# Mutating a nanobody against PTS galactitol transporter subunit IIB

The target is PTS galactitol transporter subunit IIB from Bacillaceae.

Target sequence: MNKIIVACGTGVATSTSVIEQIREYLESNGYQAEFYQCRTSEIASQIQSVNPDVIVSTAEVNLDTDIPVLRGVPFLTGLGVEEVNEEIKSYLQRG

Starting nanobody, numbered sequentially along the chain: DVQLVESGGGLVQAGGSLGLSCAASGTLTNFVAMGWYRQAPGKQREMVATSFIGGRLIYADSAKGRFTISRDNAKNTVYLQMNSLKPEDTAVYYCNYIHLIGGDGEYEYWGQGTQVTVSS

Computed backbone of the complex, before any changes:
């Protein structure tokens, strides 16, 4: 099962709206994923408990990890959304 | 600071309709989204619909086909038209407002909520 951490700076509404945009894109393209929300300060601990395939963050992340960390701001501004969704998909398994 | 005032909640029979509104005031800079969330007793707050700058709209599956979000940018007001209401829609409905703070992400503001009760 694909696992995605979505991290935001301050609250649940931002990460929820980002998750819904990603989920809709993935499902329409034949992918399924489990989503885990956290604040950007919690990413390091969440990596160990979740072992995600990809991380999407609306705020800057300074973390030394092998897991891909992608910018989530496009989901808020509407600019570059397709490019970010395609990059997310590139780290996932279909089905 | 941003202040949000919701209105339009109330009691309605199943199958009925309600319109909610939420007016934003205060320092309205770097706006990216306004939306509606709801929280039923004993449950987590969940997204219902979000209207983004530039006109993009996102709906939760439970709302698709029944609810319509719209926004009047001149009035800084977001609306939620709810049709074909079901008892499962009973909740406190919260408006939220999201703005960017540059590379460090965003701030969220919430209203105090408006009760929607759908009787069977």
């Amino acid at each position: 099962m694909n696992k995605i951490i979505v991290a935001c700076g301050t609250g649940v509404a931002t990460s929820t709206s980002v998750i819904e945009q990603i989920r809709e894109y993935l499902e329409s393209n034949g992918y399924q994923a489990e989503f885990y929300q956290c604040r950007t300060s919690e990413i390091a601990s969440q990596i160990q408990s979740v072992n995600p395939d990809v991380i999407v963050s609306t705020a800057e992340v300074n973390l030394d990890t092998d897991i891909p960390v992608l910018r989530g701001v496009p989901f808020l501004t509407g600019l570059g959304v397709e490019e970010v969704n395609e990059e997310i998909k590139s780290y996932l398994q279909r089905g | 600071d941003v202040q949000l005032v919701e209105s339009g909640g109330g009691l309605v029979q199943a199958g009925g309709s309600l319109g909610l509104s939420c007016a934003a005031s205060g320092t309205l800079t770097n706006f990216v989204a306004m939306g509606w969330y709801r929280q039923a007793p004993g449950k987590q707050r969940e997204m219902v619909a979000t209207s983004f700058i530039g006109g993009r709209l996102i709906y939760a599956d439970s709302a698709k086909g029944r609810f319509t979000i719209s926004r009047d940018n001149a009035k800084n007001t977001v609306y939620l038209q709810m049709n074909s209401l079901k008892p499962e829609d009973t909740a406190v409905y919260y408006c939220n407002y999201i703005h960017l703070i540059g590379g460090d992400g965003e701030y969220e503001y919430w209203g105090q909520g408006t009760q929607v009760t759908v009787s069977s």

All structures and binding changes here are computed predictions, not measurements.

## Round 1: D104→L

Q: The binder's D104, in CDR3, only grazes target A59. Would D104→L strengthen the grip?

A: No, the predicted grip weakens, and the starting design remains the reference. The variant has no reliable pose. So faint a contact doesn't explain the loss, though a largely exposed position may suit aspartate better than greasy leucine.

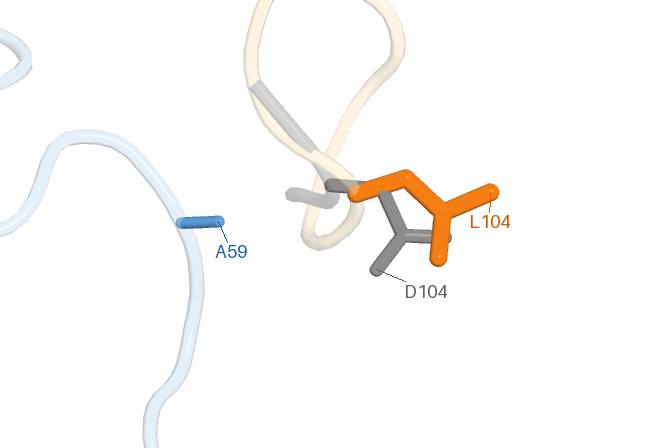
D104→L near target A59, with the old side chain gray, the new one orange and target residues blue. These views use one predicted model apiece and draw its polar contacts as dashes; the text goes by what most predictions agree on, which may be fewer bonds.

## Round 2: I58→R + E108→H

Q: The binder's I58 (CDR2) rests against target Q21, while E108 (CDR3) touches G11 and A13 and hydrogen-bonds to A13 and T14. Does I58→R + E108→H hurt binding?

A: Yes, predicted binding suffers badly, with no convincing pose. Histidine may not reproduce glutamate's hydrogen bonds, but the arginine could also be responsible.

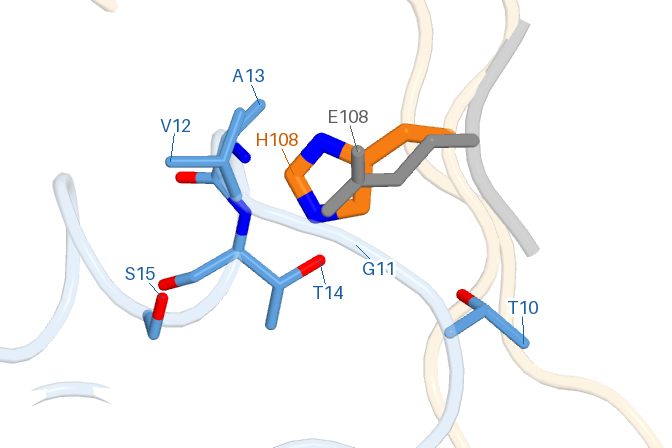
E108→H beside target residues T10 to S15, with the variant laid onto the reference pose.

## Round 3: F52→Y + E106→L

Q: The binder's F52 (CDR2) lies against target S17, Q21 and L76. E106 (CDR3) touches T14 and hydrogen-bonds to G9, T10 and T58. Does F52→Y + E106→L hurt or help?

A: It hurts predicted binding greatly, and no dependable pose emerges. Leucine's side chain cannot hydrogen-bond, a plausible cost that can't be separated from the tyrosine's effect.

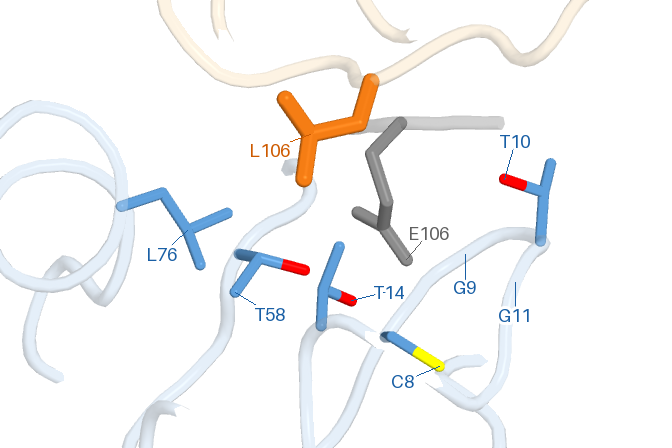
E106→L among target G9, T10, T14 and T58.

## Round 4: F52→Y + L100→R

Q: F52 is again paired with a CDR3 position, L100, which brushes target V73, L76 and T77. What is the verdict on F52→Y + L100→R: tighter, looser or the same?

A: Much looser, the model predicts, and the pose is uncertain. Both mutations add polarity near target L76, which may prefer nonpolar company. Tyrosine is now a suspect twice over, but hasn't been tested alone.

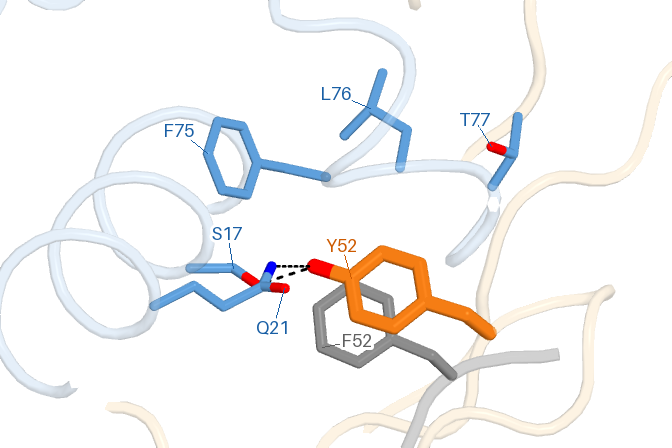
F52→Y near target S17, Q21 and L76.

## Round 5: I98→N + D104→M

Q: In the binder's CDR3, I98 sits against target A13 and T14, and D104 skims A59. Does I98→N + D104→M strengthen the hold?

A: No, predicted binding gets weaker, without a trustworthy pose. Asparagine gives up nonpolar surface, while methionine repeats the acid-to-hydrophobe swap of round 1. Either could matter.

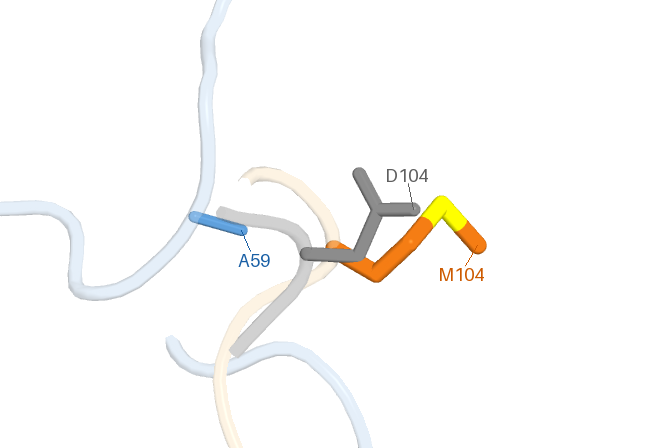
D104→M beside target A59.

## Round 6: I58→S + L100→R + D104→M

Q: I need a binder at least as good as the reference. Its I58 contacts target Q21, while L100 and D104 lightly touch the L76 patch and A59, respectively. Does I58→S + L100→R + D104→M clear that bar?

A: No, it falls short in the prediction and has no clear pose. Serine offers less packing surface, and the other two mutations have already appeared in weaker variants, so no single cause stands out.

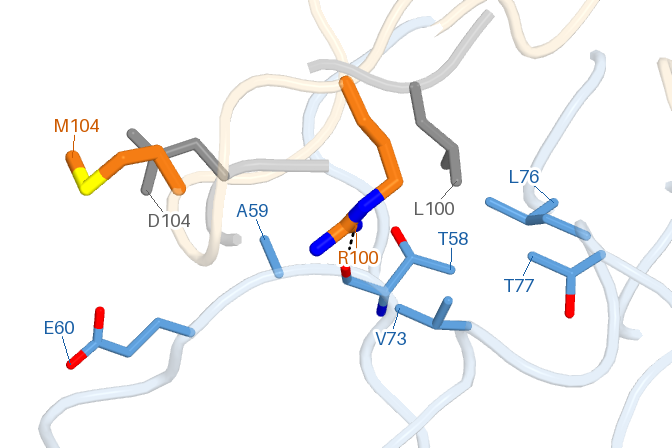
D104→M and L100→R near target A59, V73, L76 and T77.

## Round 7: R56→Q

Q: The binder's R56, in CDR2, hydrogen-bonds to target Q21 and the backbone of F75 and L76. Would R56→Q strengthen the grip?

A: Yes, it strengthens predicted binding, and this variant becomes the reference. Q56 nestles against target S17 and Q21, hydrogen-bonding to both. The pose shifts: binder T50 and F52 gain packing on A13, and F52 also reaches T14, while Y37 and I98 lose packing on A13 and I58 leaves Q21. The shorter, neutral side chain probably lets CDR2 settle more comfortably along this helix.

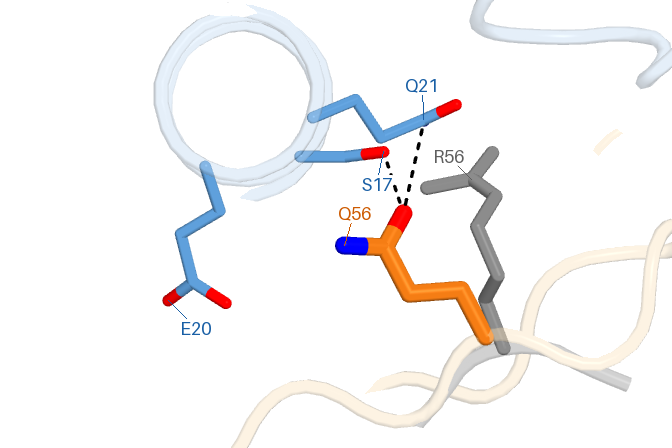
R56→Q by target S17, E20 and Q21, with the old binder laid onto the new pose.

## Round 8: L100→P

Q: The binder's L100 still makes only glancing contact with target V73, L76 and T77. Does L100→P hurt binding?

A: Yes, predicted binding drops sharply, and no firm pose remains. Those light contacts hardly account for it. Proline restricts the backbone and removes an amide hydrogen, so it may distort CDR3.

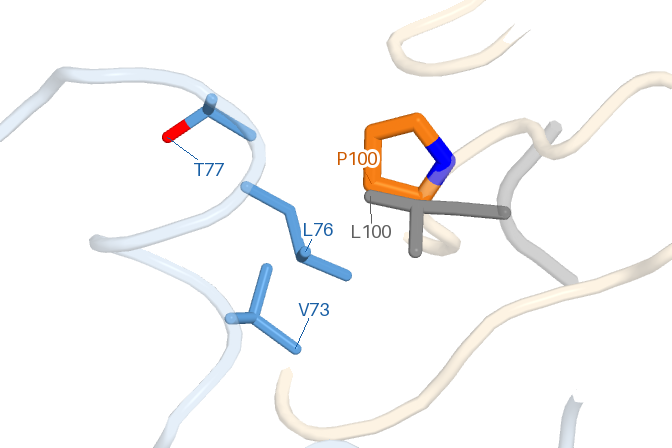
L100→P near target V73, L76 and T77.

## Round 9: Q56→E + G103→I

Q: The binder's Q56 bonds with target S17 and Q21, and G103 (CDR3) shares a backbone hydrogen bond with E60. Does Q56→E + G103→I hurt or help?

A: It hurts, with far weaker predicted binding and an unresolved pose. Glutamate brings negative charge near target E20, and branched isoleucine may resist a backbone shape that glycine allows. Both explanations remain open.

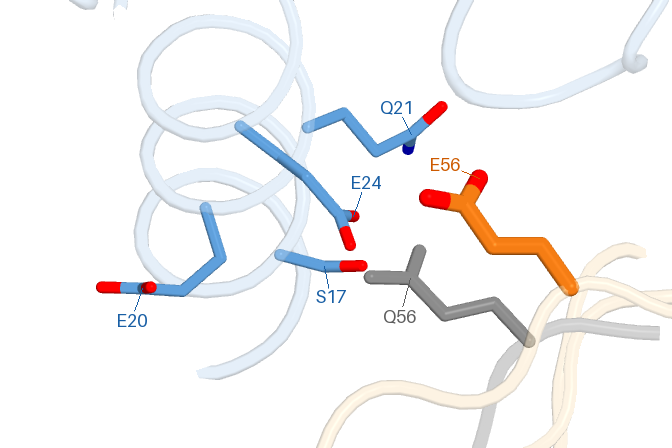
Q56→E near target S17, E20, Q21 and E24.

## Round 10: V32→A + I98→L

Q: The binder's V32 (CDR1) just reaches target L76, and I98 rests on T14. Is V32→A + I98→L tighter, looser or the same?

A: Looser, by prediction. A32 still grazes L76, while L98 only brushes T10, T14 and L76. Binder F52 gains contact with L76, but the G103 bond to target E60 and the E106 bond to T14 disappear. These modest changes in shape may unsettle CDR3.

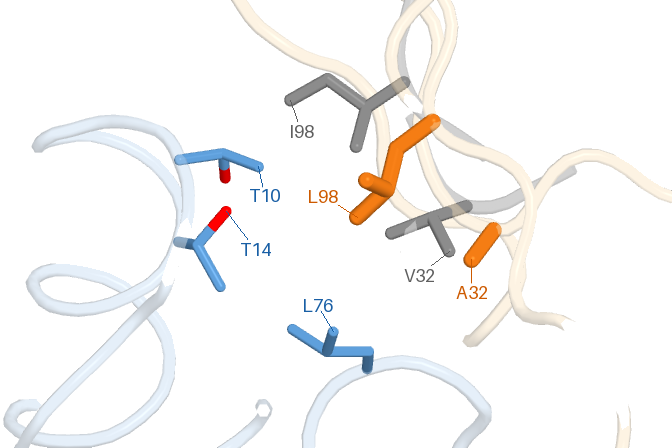
I98→L and V32→A around target T10, T14 and L76.

## Round 11: F52→K + L100→I

Q: The binder's F52 now covers target A13, T14 and S17, while L100 skirts V73, L76 and T77. Does F52→K + L100→I strengthen the hold?

A: No, modelled binding gets much weaker, with no credible pose. Replacing a flat ring with flexible, charged lysine looks costly on this uncharged patch, although isoleucine may contribute.

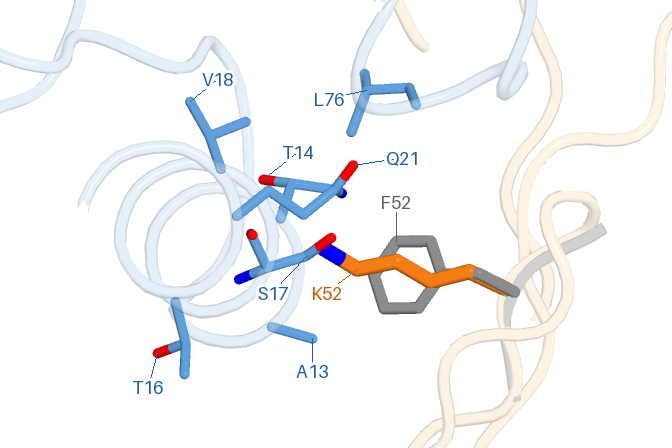
F52→K near target A13, T14 and S17, with the variant laid onto the reference pose.

## Round 12: F52→M + I98→Y + E108→H

Q: Binder F52 covers target A13, T14 and S17, I98 meets T14, and E108 now leans on T10. Does F52→M + I98→Y + E108→H at least match the reference?

A: No, it is predicted to fall far short, and its placement is uncertain. Losing a ring at 52 while adding one at 98 could spoil the fit around T14, but the histidine clouds that reading.

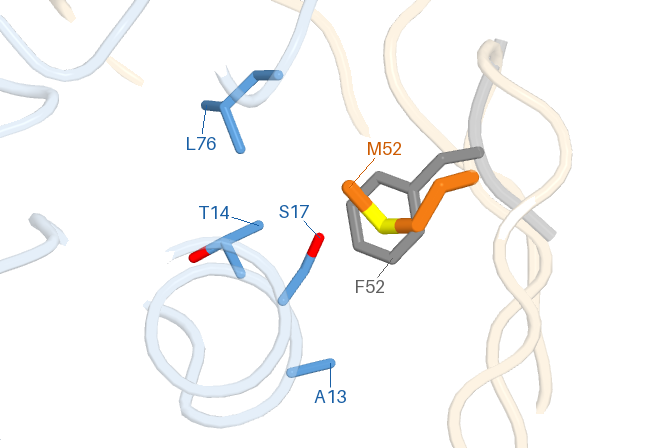
F52→M near target A13, T14, S17 and L76.

## Round 13: I53→V + E108→R

Q: The binder's I53 (CDR2) contacts target T77, and E108 contacts T10. Would I53→V + E108→R strengthen the grip?

A: No, the predicted grip weakens greatly, leaving no reliable pose. Valine trims the side chain, while arginine reverses a charge. Target A13 and T14 lie near the start of a helix, where backbone amides tend to welcome oxygen acceptors, so arginine may be the poorer fit.

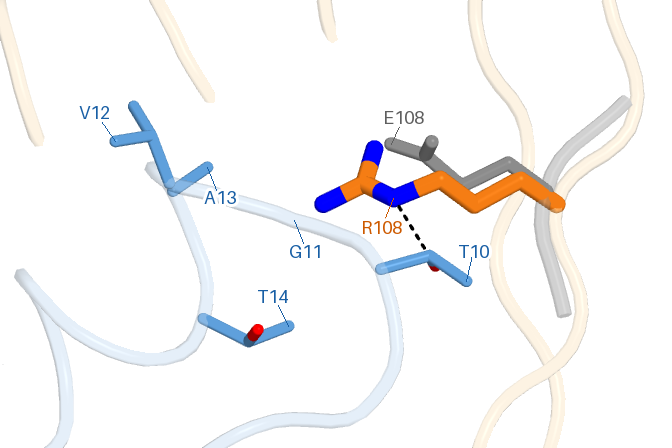
E108→R beside target residues T10 to T14.

## Round 14: E106→D + E108→Y

Q: Binder E106 hydrogen-bonds to target G9, T10, T14 and T58, with E108 alongside on T10. Does E106→D + E108→Y hurt binding?

A: No, it helps predicted binding, and the pair joins the reference. D106 tucks against C8, T14 and L76 and bonds to T14, T58 and the G9 backbone. Y108 lies across G9, G11 and T14, hydrogen-bonding to A13 and T14. Binder framework residues Y37 and M47 gain contact with target V12. A shorter acid may fit the loop while tyrosine supplies surface and a bonding hydroxyl, but neither can claim the gain alone.

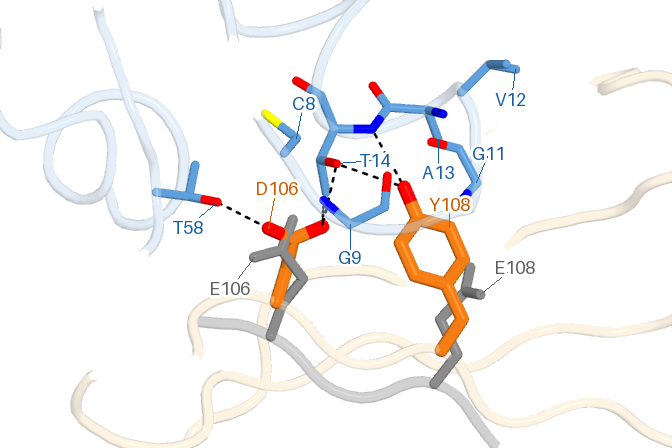
E106→D and E108→Y around target C8, G9, G11, A13, T14 and T58.

## Round 15: I53→R + G54→L + Y108→D

Q: In the binder's CDR2, I53 touches target T77 and G54 has no lasting contact. Y108 spans the region from G9 to T14. Does I53→R + G54→L + Y108→D hurt or help?

A: It helps in the prediction, and all three carry into the new reference. R53 hydrogen-bonds to the T77 backbone, L54 takes over packing on T77, and D108 rests on T10. Binder L100 settles against L76, and D106 adds contacts with G9 and T10. Y37 lets go of target V12, and Q56 loses its Q21 bond.

The added hold around T77 may outweigh the tyrosine's lost contacts, though the mutations' separate effects are unknown.

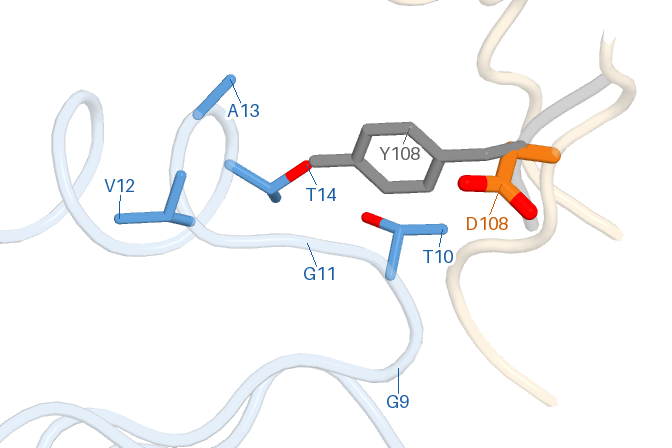
Y108→D beside target residues G9 to T14.

## Round 16: V32→E + G105→L

Q: The binder's V32 now presses on target L76, and G105 (CDR3) skims T58 and A59. Is V32→E + G105→L tighter, looser or the same?

A: Far looser in the model, with no settled pose. Glutamate puts charge against a hydrophobic residue, and leucine may crowd the loop beside D106. Either might be enough.

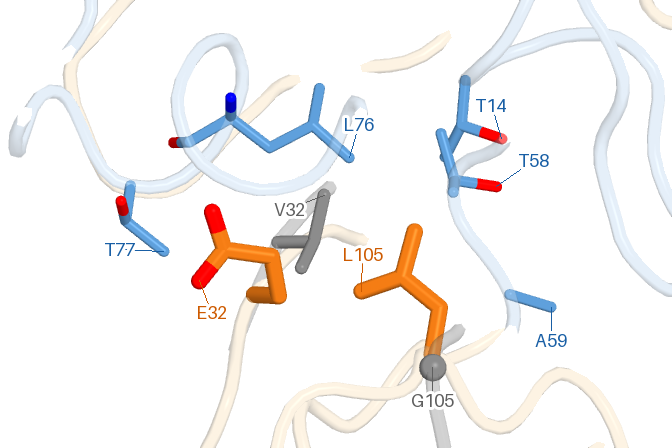
G105→L and V32→E near target T58, A59 and L76.

## Round 17: L54→E + G105→Q + D106→N

Q: Binder L54 rests on target T77, G105 brushes T58 and A59, and D106 bonds with G9, T10 and T58. Does L54→E + G105→Q + D106→N strengthen the hold?

A: No, predicted binding gets far weaker, and the pose is unreliable. Asparagine keeps aspartate's size but loses its charge, which this hydrogen-bonding pocket may favor. Losing the leucine or glycine could matter too.

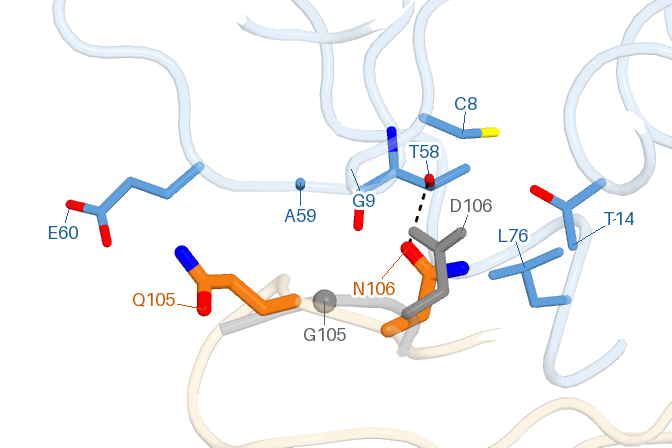
D106→N and G105→Q near target G9, T14, T58 and A59.

## Round 18: R53→I + Q56→F + D106→E

Q: Binder R53 bonds to the backbone of target T77, Q56 to S17 and E20, and D106 to G9, T10 and T58. Does R53→I + Q56→F + D106→E at least match the reference?

A: No, its predicted binding falls well short. I53 merely grazes L76, F56 leans on Q21, and E106 bonds to T10, T14 and T58. Binder L54 gains target G78, while M47 loses V12. The missing CDR2 hydrogen bonds are a plausible cause.

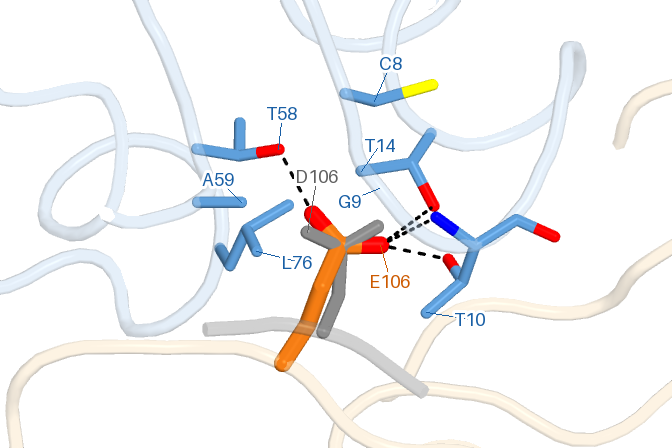
D106→E among target G9, T10, T14 and T58.

## Round 19: Q56→F + D106→E

Q: With the binder's R53 retained, Q56 and D106 start from the same hydrogen bonds as before. Would Q56→F + D106→E strengthen the grip?

A: No, the predicted grip is again much weaker, so the drop doesn't require losing R53. F56 sits on Q21, L54 gains G78 and M47 loses V12, as before. E106 preserves the bonds to G9, T10 and T58 but no longer packs against L76. That points tentatively to the loss of glutamine's hydrogen bonds, although the longer acid may share the blame.

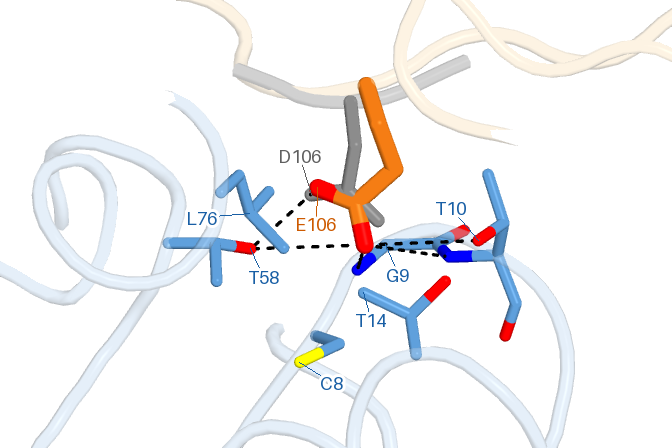
D106→E among target C8, G9, T10, T58 and L76.

## What the target wants

The best design comes from round 15 and differs from the start by I53→R + G54→L + R56→Q + E106→D + E108→D. Its predicted binding is far better than the start's, with a confidently modelled interface.

Final sequence: DVQLVESGGGLVQAGGSLGLSCAASGTLTNFVAMGWYRQAPGKQREMVATSFRLGQLIYADSAKGRFTISRDNAKNTVYLQMNSLKPEDTAVYYCNYIHLIGGDGDYDYWGQGTQVTVSS

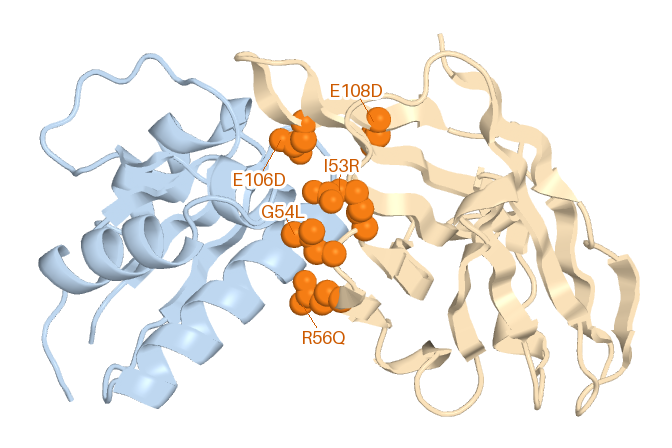
The final complex, with the target pale blue, the binder pale orange and side chains that differ from the start as orange spheres.

The predictions favor an acid at binder position 106, with aspartate in the best design, bonding to the target's G9–T10 loop and T58. Nearby, position 108 accommodates aspartate, glutamate or tyrosine, whereas every variant with histidine or arginine there fares much worse.

Along the helix from target V12 to E20, they favor neutral, hydrogen-bonding Q56, the clearest gain because it was tested alone. Binder F52 supplies a ring over A13, T14 and S17, supported by M47, T50 and I58. Around target L76 and T77, they favor nonpolar V32, L54 and L100, with R53 reaching the backbone.

The clearest things to avoid are proline at binder position 100 and leucine at 104, each predicted to weaken binding alone. Combined mutations also suggest avoiding replacements for F52, acid or a ring at 56, charge at 32 or 100, and added bulk at G103 or G105.